# Fitting a minibinder to an NlpC/P60 domain

How does a small protein hold on to a surface made mostly of polar, charged loops? Such groups are comfortable in water, and a binder that covers them has to offer something in return. That is the problem posed by our target, an NlpC/P60 domain-containing protein from Bacteroidales.

Here is the target: MNRTFKFNTLYIGILLLTLAFSSCTSSKQLAIQKSKTAQLSRKLGFTVNRKDDLPLLEEVSRWLGTPYRYGGTTRTGADCSGFVGAVYKNVYHKSLQRTVVNIYNKDCQRIGKHRLKPGDLVFFNFSKRKKRPLNHMGIYLKNGYFAHASTSKGVMVNHLSENYYKKGWRKSGRVW

And here is our starting binder, 65 residues long: MIDLERAKRDPEFARLANQFHAEGGDEAIEDYVATPEGARKLYDYMRRRAPRKNPLIEELYRAAQ

Backbone model:
């Protein structure tokens, strides 16, 4: 009868519209995510996937090129612990100590080199004398890449296998 | 020794540290203050450029001994 046919056609039409609307929305979200990860990959210099810690990578990407400033904690200038502290406040809502040594001693548990995860901290001594205090730090991203505020180049991404950073690497830590 | 937590928050010390970097002090402040020789170099730079006594700069003097 006409009511039964029109009723079934209406349900089928509503169902098809909701499925098409859902599918279009899902496709748009996927396209936005692919564009975001592609942009992050270009900025950071390594492949970024949708499963990565995107809030961390997005925050770090905003800091790239920030000049080094002793005592600084902002994108107009930061030192190494000021940069990492600002990232931790903005991404993880945690406050860190202000100096490299105090962050290592008070904010972290020790993590072995082979257990690093995104957000873990890497600590260096670039003095010629191995017994000197930790004097630099960065935040681990993925696949050996880390971000730090270089005294000469500002905020940048480097790889832990680079000779300079390999030789200077002393400790790794995970924030409590 | 020098209190680096206070040093990073002291506007005059931070200004002088950044001026020292701009004028050729290539190493981290932490490296300078970790030896008497480095602390003396940083102290000599800062004391001539601070208009008043600064307790952190006086801590550098003691570290340079």
């Amino acid at each position: 009868m006409n009511r039964t046919f029109k009723f079934n056609t209406l349900y089928i039409g509503i169902l098809l519209l909701t499925l098409a609307f859902s599918s279009c929305t899902s496709s748009k979200q996927l396209a936005i995510q692919k564009s975001k990860t592609a942009q992050l990959s270009r900025k950071l210099g390594f492949t970024v996937n949708r499963k990565d810690d995107l809030p961390l990578l997005e925050e770090v990407s905003r800091w790239l090129g920030t000049p080094y400033r002793y005592g600084g904690t902002t994108r107009t200038g930061a030192d190494c612990s000021g940069f990492v502290g600002a990232v931790y406040k903005n991404v993880y809502h945690k406050s860190l100590q202000r100096t490299v040594v105090n962050i290592y001693n008070k904010d972290c548990q020790r993590i072995g080199k082979h257990r690093l995860k995104p957000g873990d901290l890497v600590f260096f001594n670039f003095s010629k004398r191995k017994k000197r205090p930790l004097n630099h730090m960065g935040i681990y991203l993925k696949n050996g890449y880390f971000a730090h505020a270089s005294t000469s180049k500002g905020v940048m991404v480097n790889h832990l296998s680079e000779n300079y950073y390999k030789k200077g690497w002393r400790k790794s830590g995970r924030v409590w | 020794m020098i209190d680096l937590e206070r040093a990073k928050r002291d506007p005059e010390f931070a200004r002088l540290a950044n001026q020292f970097h701009a004028e050729g002090g290539d190493e981290a402040i932490e490296d300078y203050v970790a030896t008497p020789e480095g602390a003396r170099k940083l102290y000599d730079y800062m004391r001539r450029r601070a208009p008043r006594k600064n307790p952190l700069i006086e801590e550098l003097y003691r570290a340079a001994q």

Every structure is computed, and every verdict on binding comes from a prediction about the interface, not from an experiment.

At the outset, the binder's first helix brings Glu5 and Lys8 against the target's Arg98 and Thr99, with Lys8 also forming a salt bridge to target Asp79. Binder residues Phe13, Ala14, Ala17, Asn18 and Ile29 gather around target Tyr70. We compare each mutant with the best design so far.

## Ala7Ser

With Ala7Ser, the binder is predicted to bind better. Alanine, in the first helix, only grazes target Tyr70, whereas serine hydrogen-bonds to it. A small polar partner plausibly suits the tyrosine, even though binder Glu5 gives up hydrogen bonds to target Arg98 and Thr99. We carry Ser7 forward.

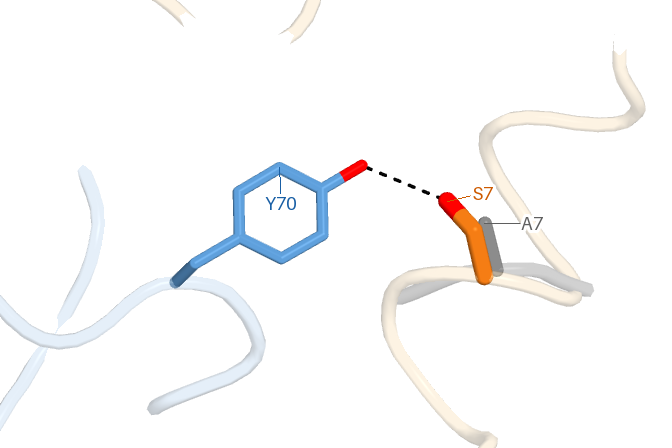
Ala7Ser beside target Tyr70, with the old side chain gray, the new one orange and target residues blue. Each close-up shows one of several predicted models, with close polar atoms joined by dashes; only those that persist from model to model count as bonds in the text.

## Leu4Glu

Leu4Glu makes the modelled interface deteriorate. Both side chains, early in the first helix, scarcely reach target Tyr70 and Thr99, so direct contacts explain little. Elsewhere, binder His21 gains target Thr151, while Lys8 loses Thr99 and Asp31 loses Ser127. Leucine stays.

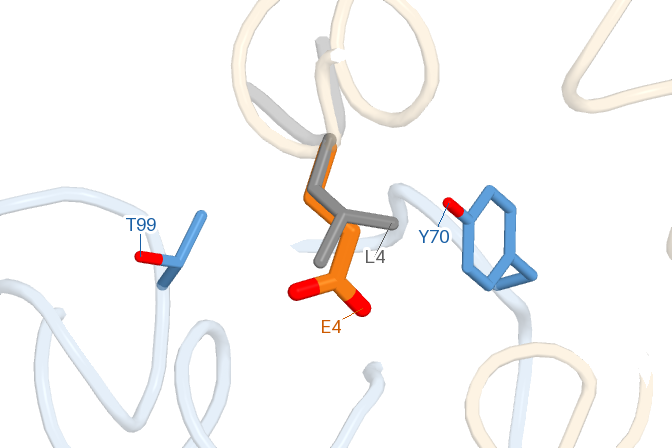
Leu4Glu with target Tyr70 and Thr99.

## Ala17Tyr

For Ala17Tyr, the prediction is essentially unchanged. This second-helix position rests against target Tyr70 either way, so the larger ring seems tolerated without adding much. Binder His21 again picks up target Thr151, and Asp31 loses its hydrogen bond to Ser127. We keep alanine.

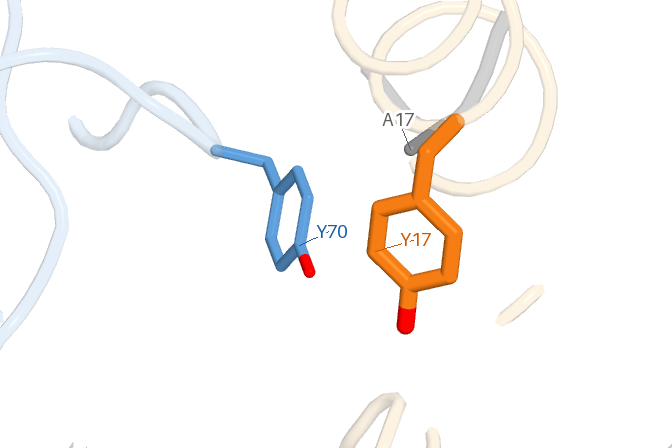
Ala17Tyr next to target Tyr70.

## Glu5Arg

The Glu5Arg mutant is less likely to bind, by the model. Glutamate lies against target Arg98; arginine hardly touches it or Thr99. Putting a positive charge beside another probably discourages that contact, and we retain Glu5.

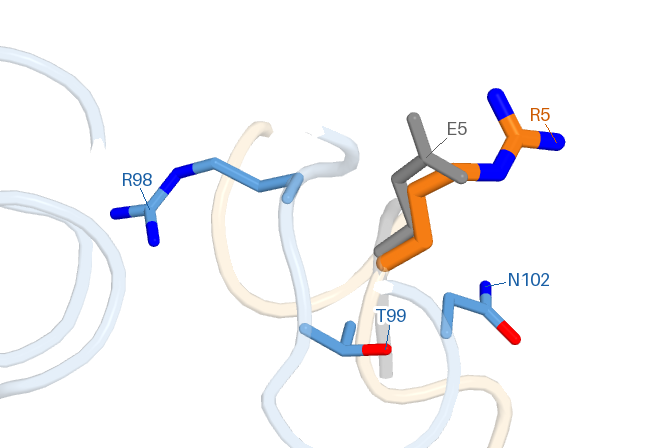
Glu5Arg with target Arg98, Thr99 and Asn102.

## Lys8Tyr and Thr35Gln

Together, Lys8Tyr and Thr35Gln are predicted to bind far worse. Tyrosine keeps lysine's packing against target Tyr70, Gly71, Arg98 and Thr99, but cannot make the salt bridge to Asp79. Binder loop residue 35 trades target Arg132 for Arg129 and Lys130. The missing charge is a suspect, though this pair cannot isolate it. Neither mutation is kept.

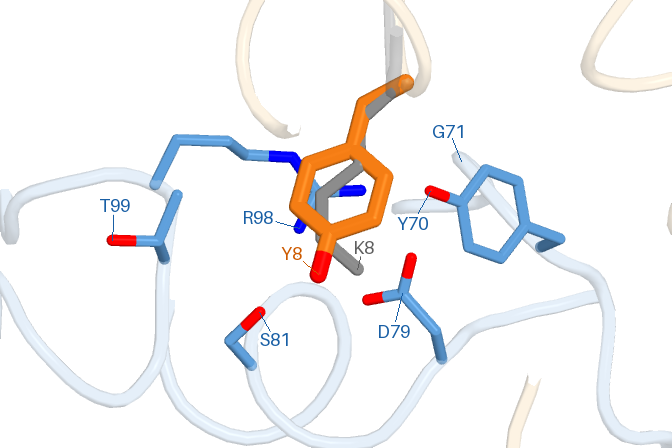
Lys8Tyr among target Tyr70, Asp79, Arg98 and Thr99.

## Ser7Phe and Ile29Leu

When we combine Ser7Phe and Ile29Leu, the modelled interface deteriorates sharply. Phenylalanine forfeits serine's hydrogen bond and merely brushes target Tyr70. Leucine, in the third helix, meets that tyrosine as isoleucine does. The lost bond or the added bulk could matter, but so could leucine's different branching. We drop both.

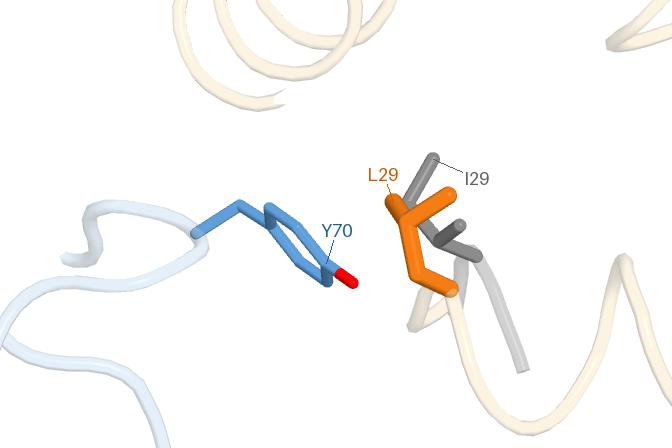
Ile29Leu against target Tyr70.

## Phe13Arg and Asp31Val

Phe13Arg with Asp31Val is much less likely to bind, by the model. Phenylalanine in the second helix leans on target Tyr70, while arginine finds no lasting partner. In the third helix, valine exchanges aspartate's hydrogen bond to target Ser127 for packing on Phe126 and Asn135. Either loss may contribute, and the pair is set aside.

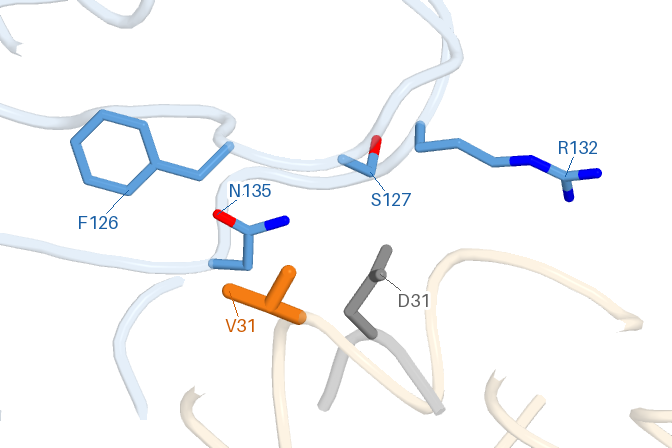
Asp31Val with target Phe126, Ser127 and Asn135.

## Lys8Asn

Lys8Asn, on its own, is predicted to bind far worse. The model cannot place this binder with confidence, so we have no new contacts to interpret. Short, neutral asparagine presumably replaces neither lysine's reach nor its attraction to target Asp79. Lysine remains.

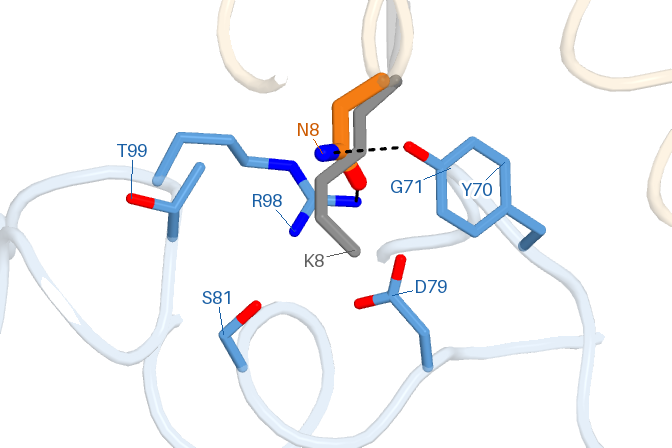
Lys8Asn with target Tyr70, Asp79, Arg98 and Thr99.

## Asp26Ser and Ala34Gln

With Asp26Ser and Ala34Gln, the modelled interface improves. The original residues only skim target Lys128 and Arg132, respectively. Now Ser26, in a binder loop, hydrogen-bonds through its backbone to target Thr151. Gln34, in the third helix, bonds to target Asn125 and the backbone of Pro133, and uses its own backbone to engage Arg132.

Binder His21 also gains target Thr151, while Asp31 leaves Ser127. The added hydrogen bonds seem well suited to these polar loops, but we cannot divide the credit. Both mutations go forward.

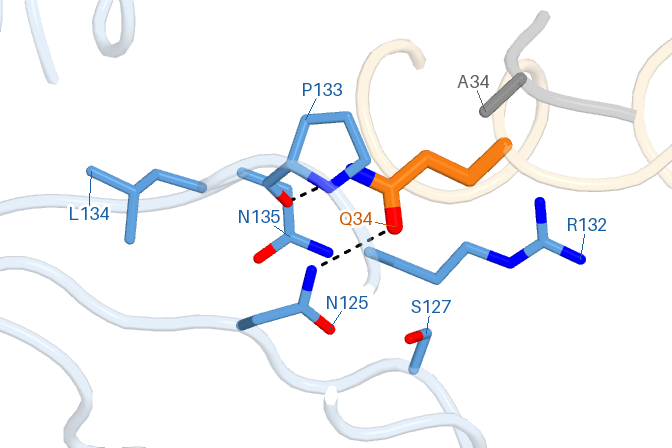
Ala34Gln with target Asn125, Arg132, Pro133 and Asn135.

## Ala14Val

Ala14Val is more likely to bind, by the model. In the best design so far, this second-helix alanine has only a glancing contact with target Tyr70. Valine settles against it, probably filling a small gap with nonpolar surface. Binder Glu5 also regains a hydrogen bond to target Asn102. We adopt Val14.

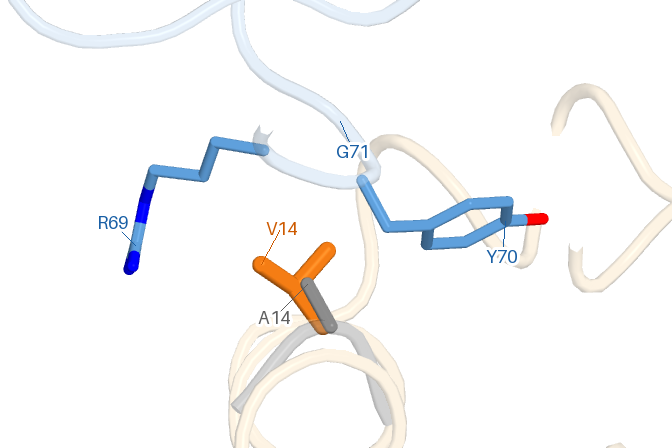
Ala14Val beside target Arg69, Tyr70 and Gly71.

## Lys8Arg and His21Tyr

The prediction for Lys8Arg plus His21Tyr is far worse binding. Notice that arginine preserves the salt bridge to target Asp79, although it loses Thr99. In the second helix, tyrosine abandons histidine's packing and hydrogen bond with target Thr151 and rests on Tyr68. Keeping the charge does not protect this pair, but either mutation could be responsible. We take neither.

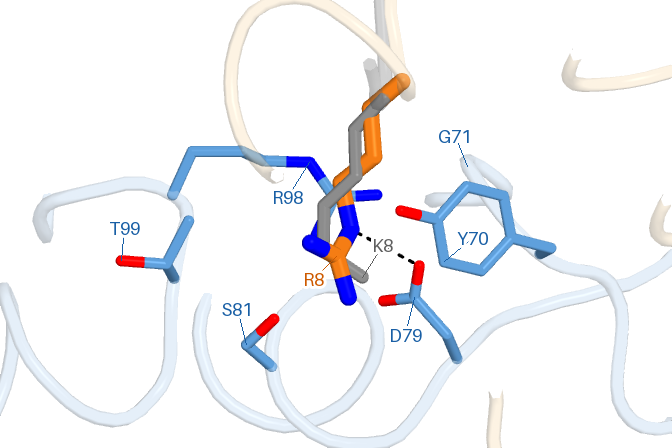
Lys8Arg with target Tyr70, Asp79, Arg98 and Thr99.

## Lys8Thr and Val14Asn

Lys8Thr and Val14Asn bring a steep deterioration in the modelled interface. Threonine still meets target Tyr70 and Arg98, but loses Gly71, Thr99 and the Asp79 salt bridge. Polar asparagine only brushes the tyrosine that valine packs against. Both losses may count, and both mutations are discarded.

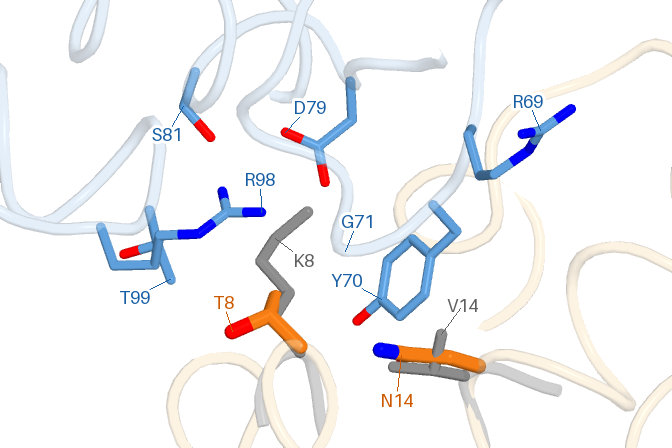
Lys8Thr and Val14Asn around target Tyr70, Asp79 and Arg98.

## Lys8Ala

By the model, Lys8Ala is far less likely to bind. Alanine touches target Arg98, and its backbone hydrogen-bonds to Tyr70, but the salt bridge and most of lysine's packing disappear. The new bond apparently cannot compensate, so lysine stays.

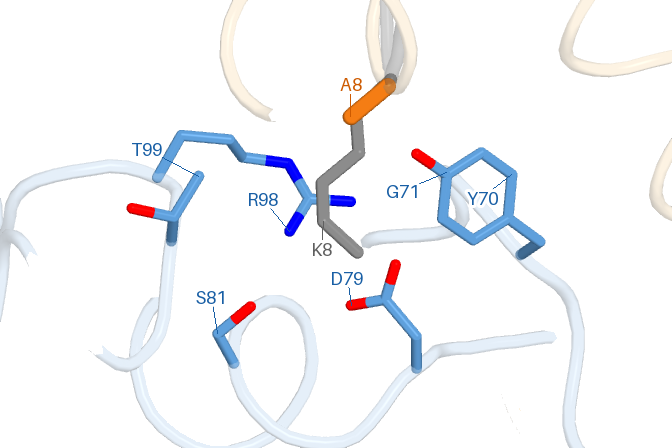
Lys8Ala with target Tyr70, Asp79 and Arg98.

## Lys8Phe

Lys8Phe is predicted to bind much worse. The ring retains packing on target Tyr70, Gly71 and Arg98, yet loses Thr99 and the Asp79 salt bridge. With no second mutation involved, we can infer that bulk alone does not replace lysine, which we keep.

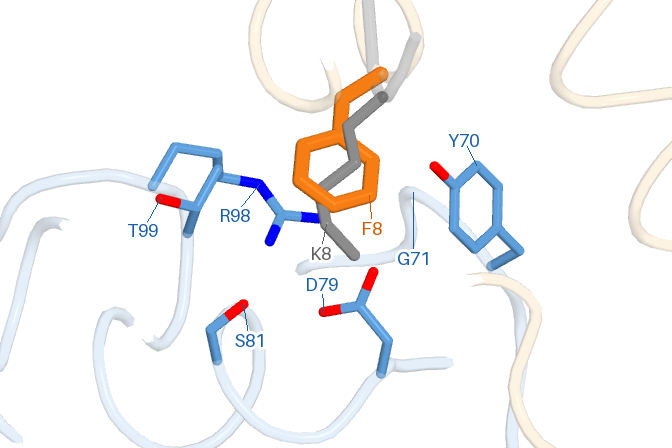
Lys8Phe among target Tyr70, Gly71, Asp79 and Arg98.

## Lys8Gln and Asp31Met

With Lys8Gln and Asp31Met, the modelled interface deteriorates, though less severely than for the other Lys8 mutants. Glutamine also loses target Asp79 and Thr99. Methionine swaps aspartate's hydrogen bond, by now to target Asn135, for packing on Phe126, Ser127 and Asn135. Binder Glu5 lets go of target Arg98 and Asn102. We cannot tell which mutation softens the decline, and neither is retained.

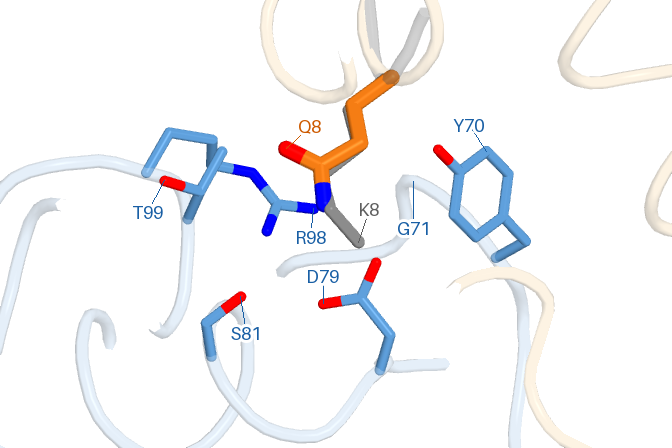
Lys8Gln with target Tyr70, Asp79, Arg98 and Thr99.

## What this target asks for

Our overall best carries Ala7Ser, Ala14Val, Asp26Ser and Ala34Gln. It is predicted to bind far better than the start, with a confidently modelled interface.

Its sequence is: MIDLERSKRDPEFVRLANQFHAEGGSEAIEDYVQTPEGARKLYDYMRRRAPRKNPLIEELYRAAQ

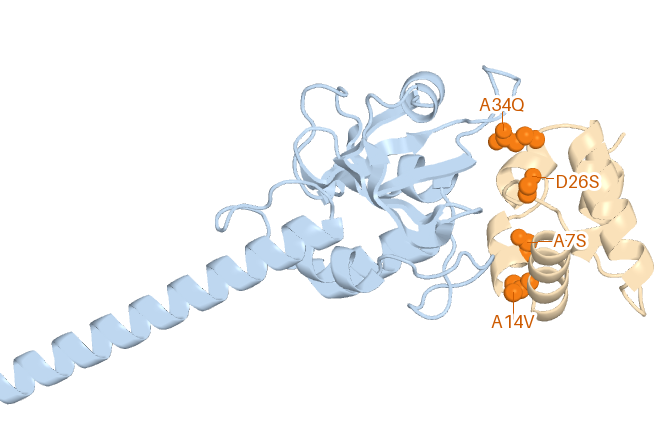
The whole final complex, with the target pale blue, the binder pale orange and side chains that differ from the start as orange spheres.

So what do the predictions favor? First, lysine at binder position 8, its chain lying along target Tyr70, Gly71, Arg98 and Thr99 and its charge meeting Asp79. Every mutant replacing it fares worse, although arginine appears only alongside another mutation.

Second, they favor a close fit around target Tyr70: hydrogen bonds from binder Ser7 and Asn18, and nonpolar packing from Phe13, Val14, Ala17 and Ile29. Extra bulk at position 17 brings no predicted gain.

Third, they favor polar partners around that core. Binder Glu5 meets target Arg98 and Asn102, His21 and Ser26 hold Thr151, and Asp31 and Gln34 both bond to Asn135 in the final model. The evidence for these last four positions comes from paired mutations, so it is less certain.

The predictions argue against a neutral residue at binder position 8, arginine at 5 and glutamate at 4, and more tentatively against charged or polar replacements for Phe13 and Val14 beside the target's tyrosine.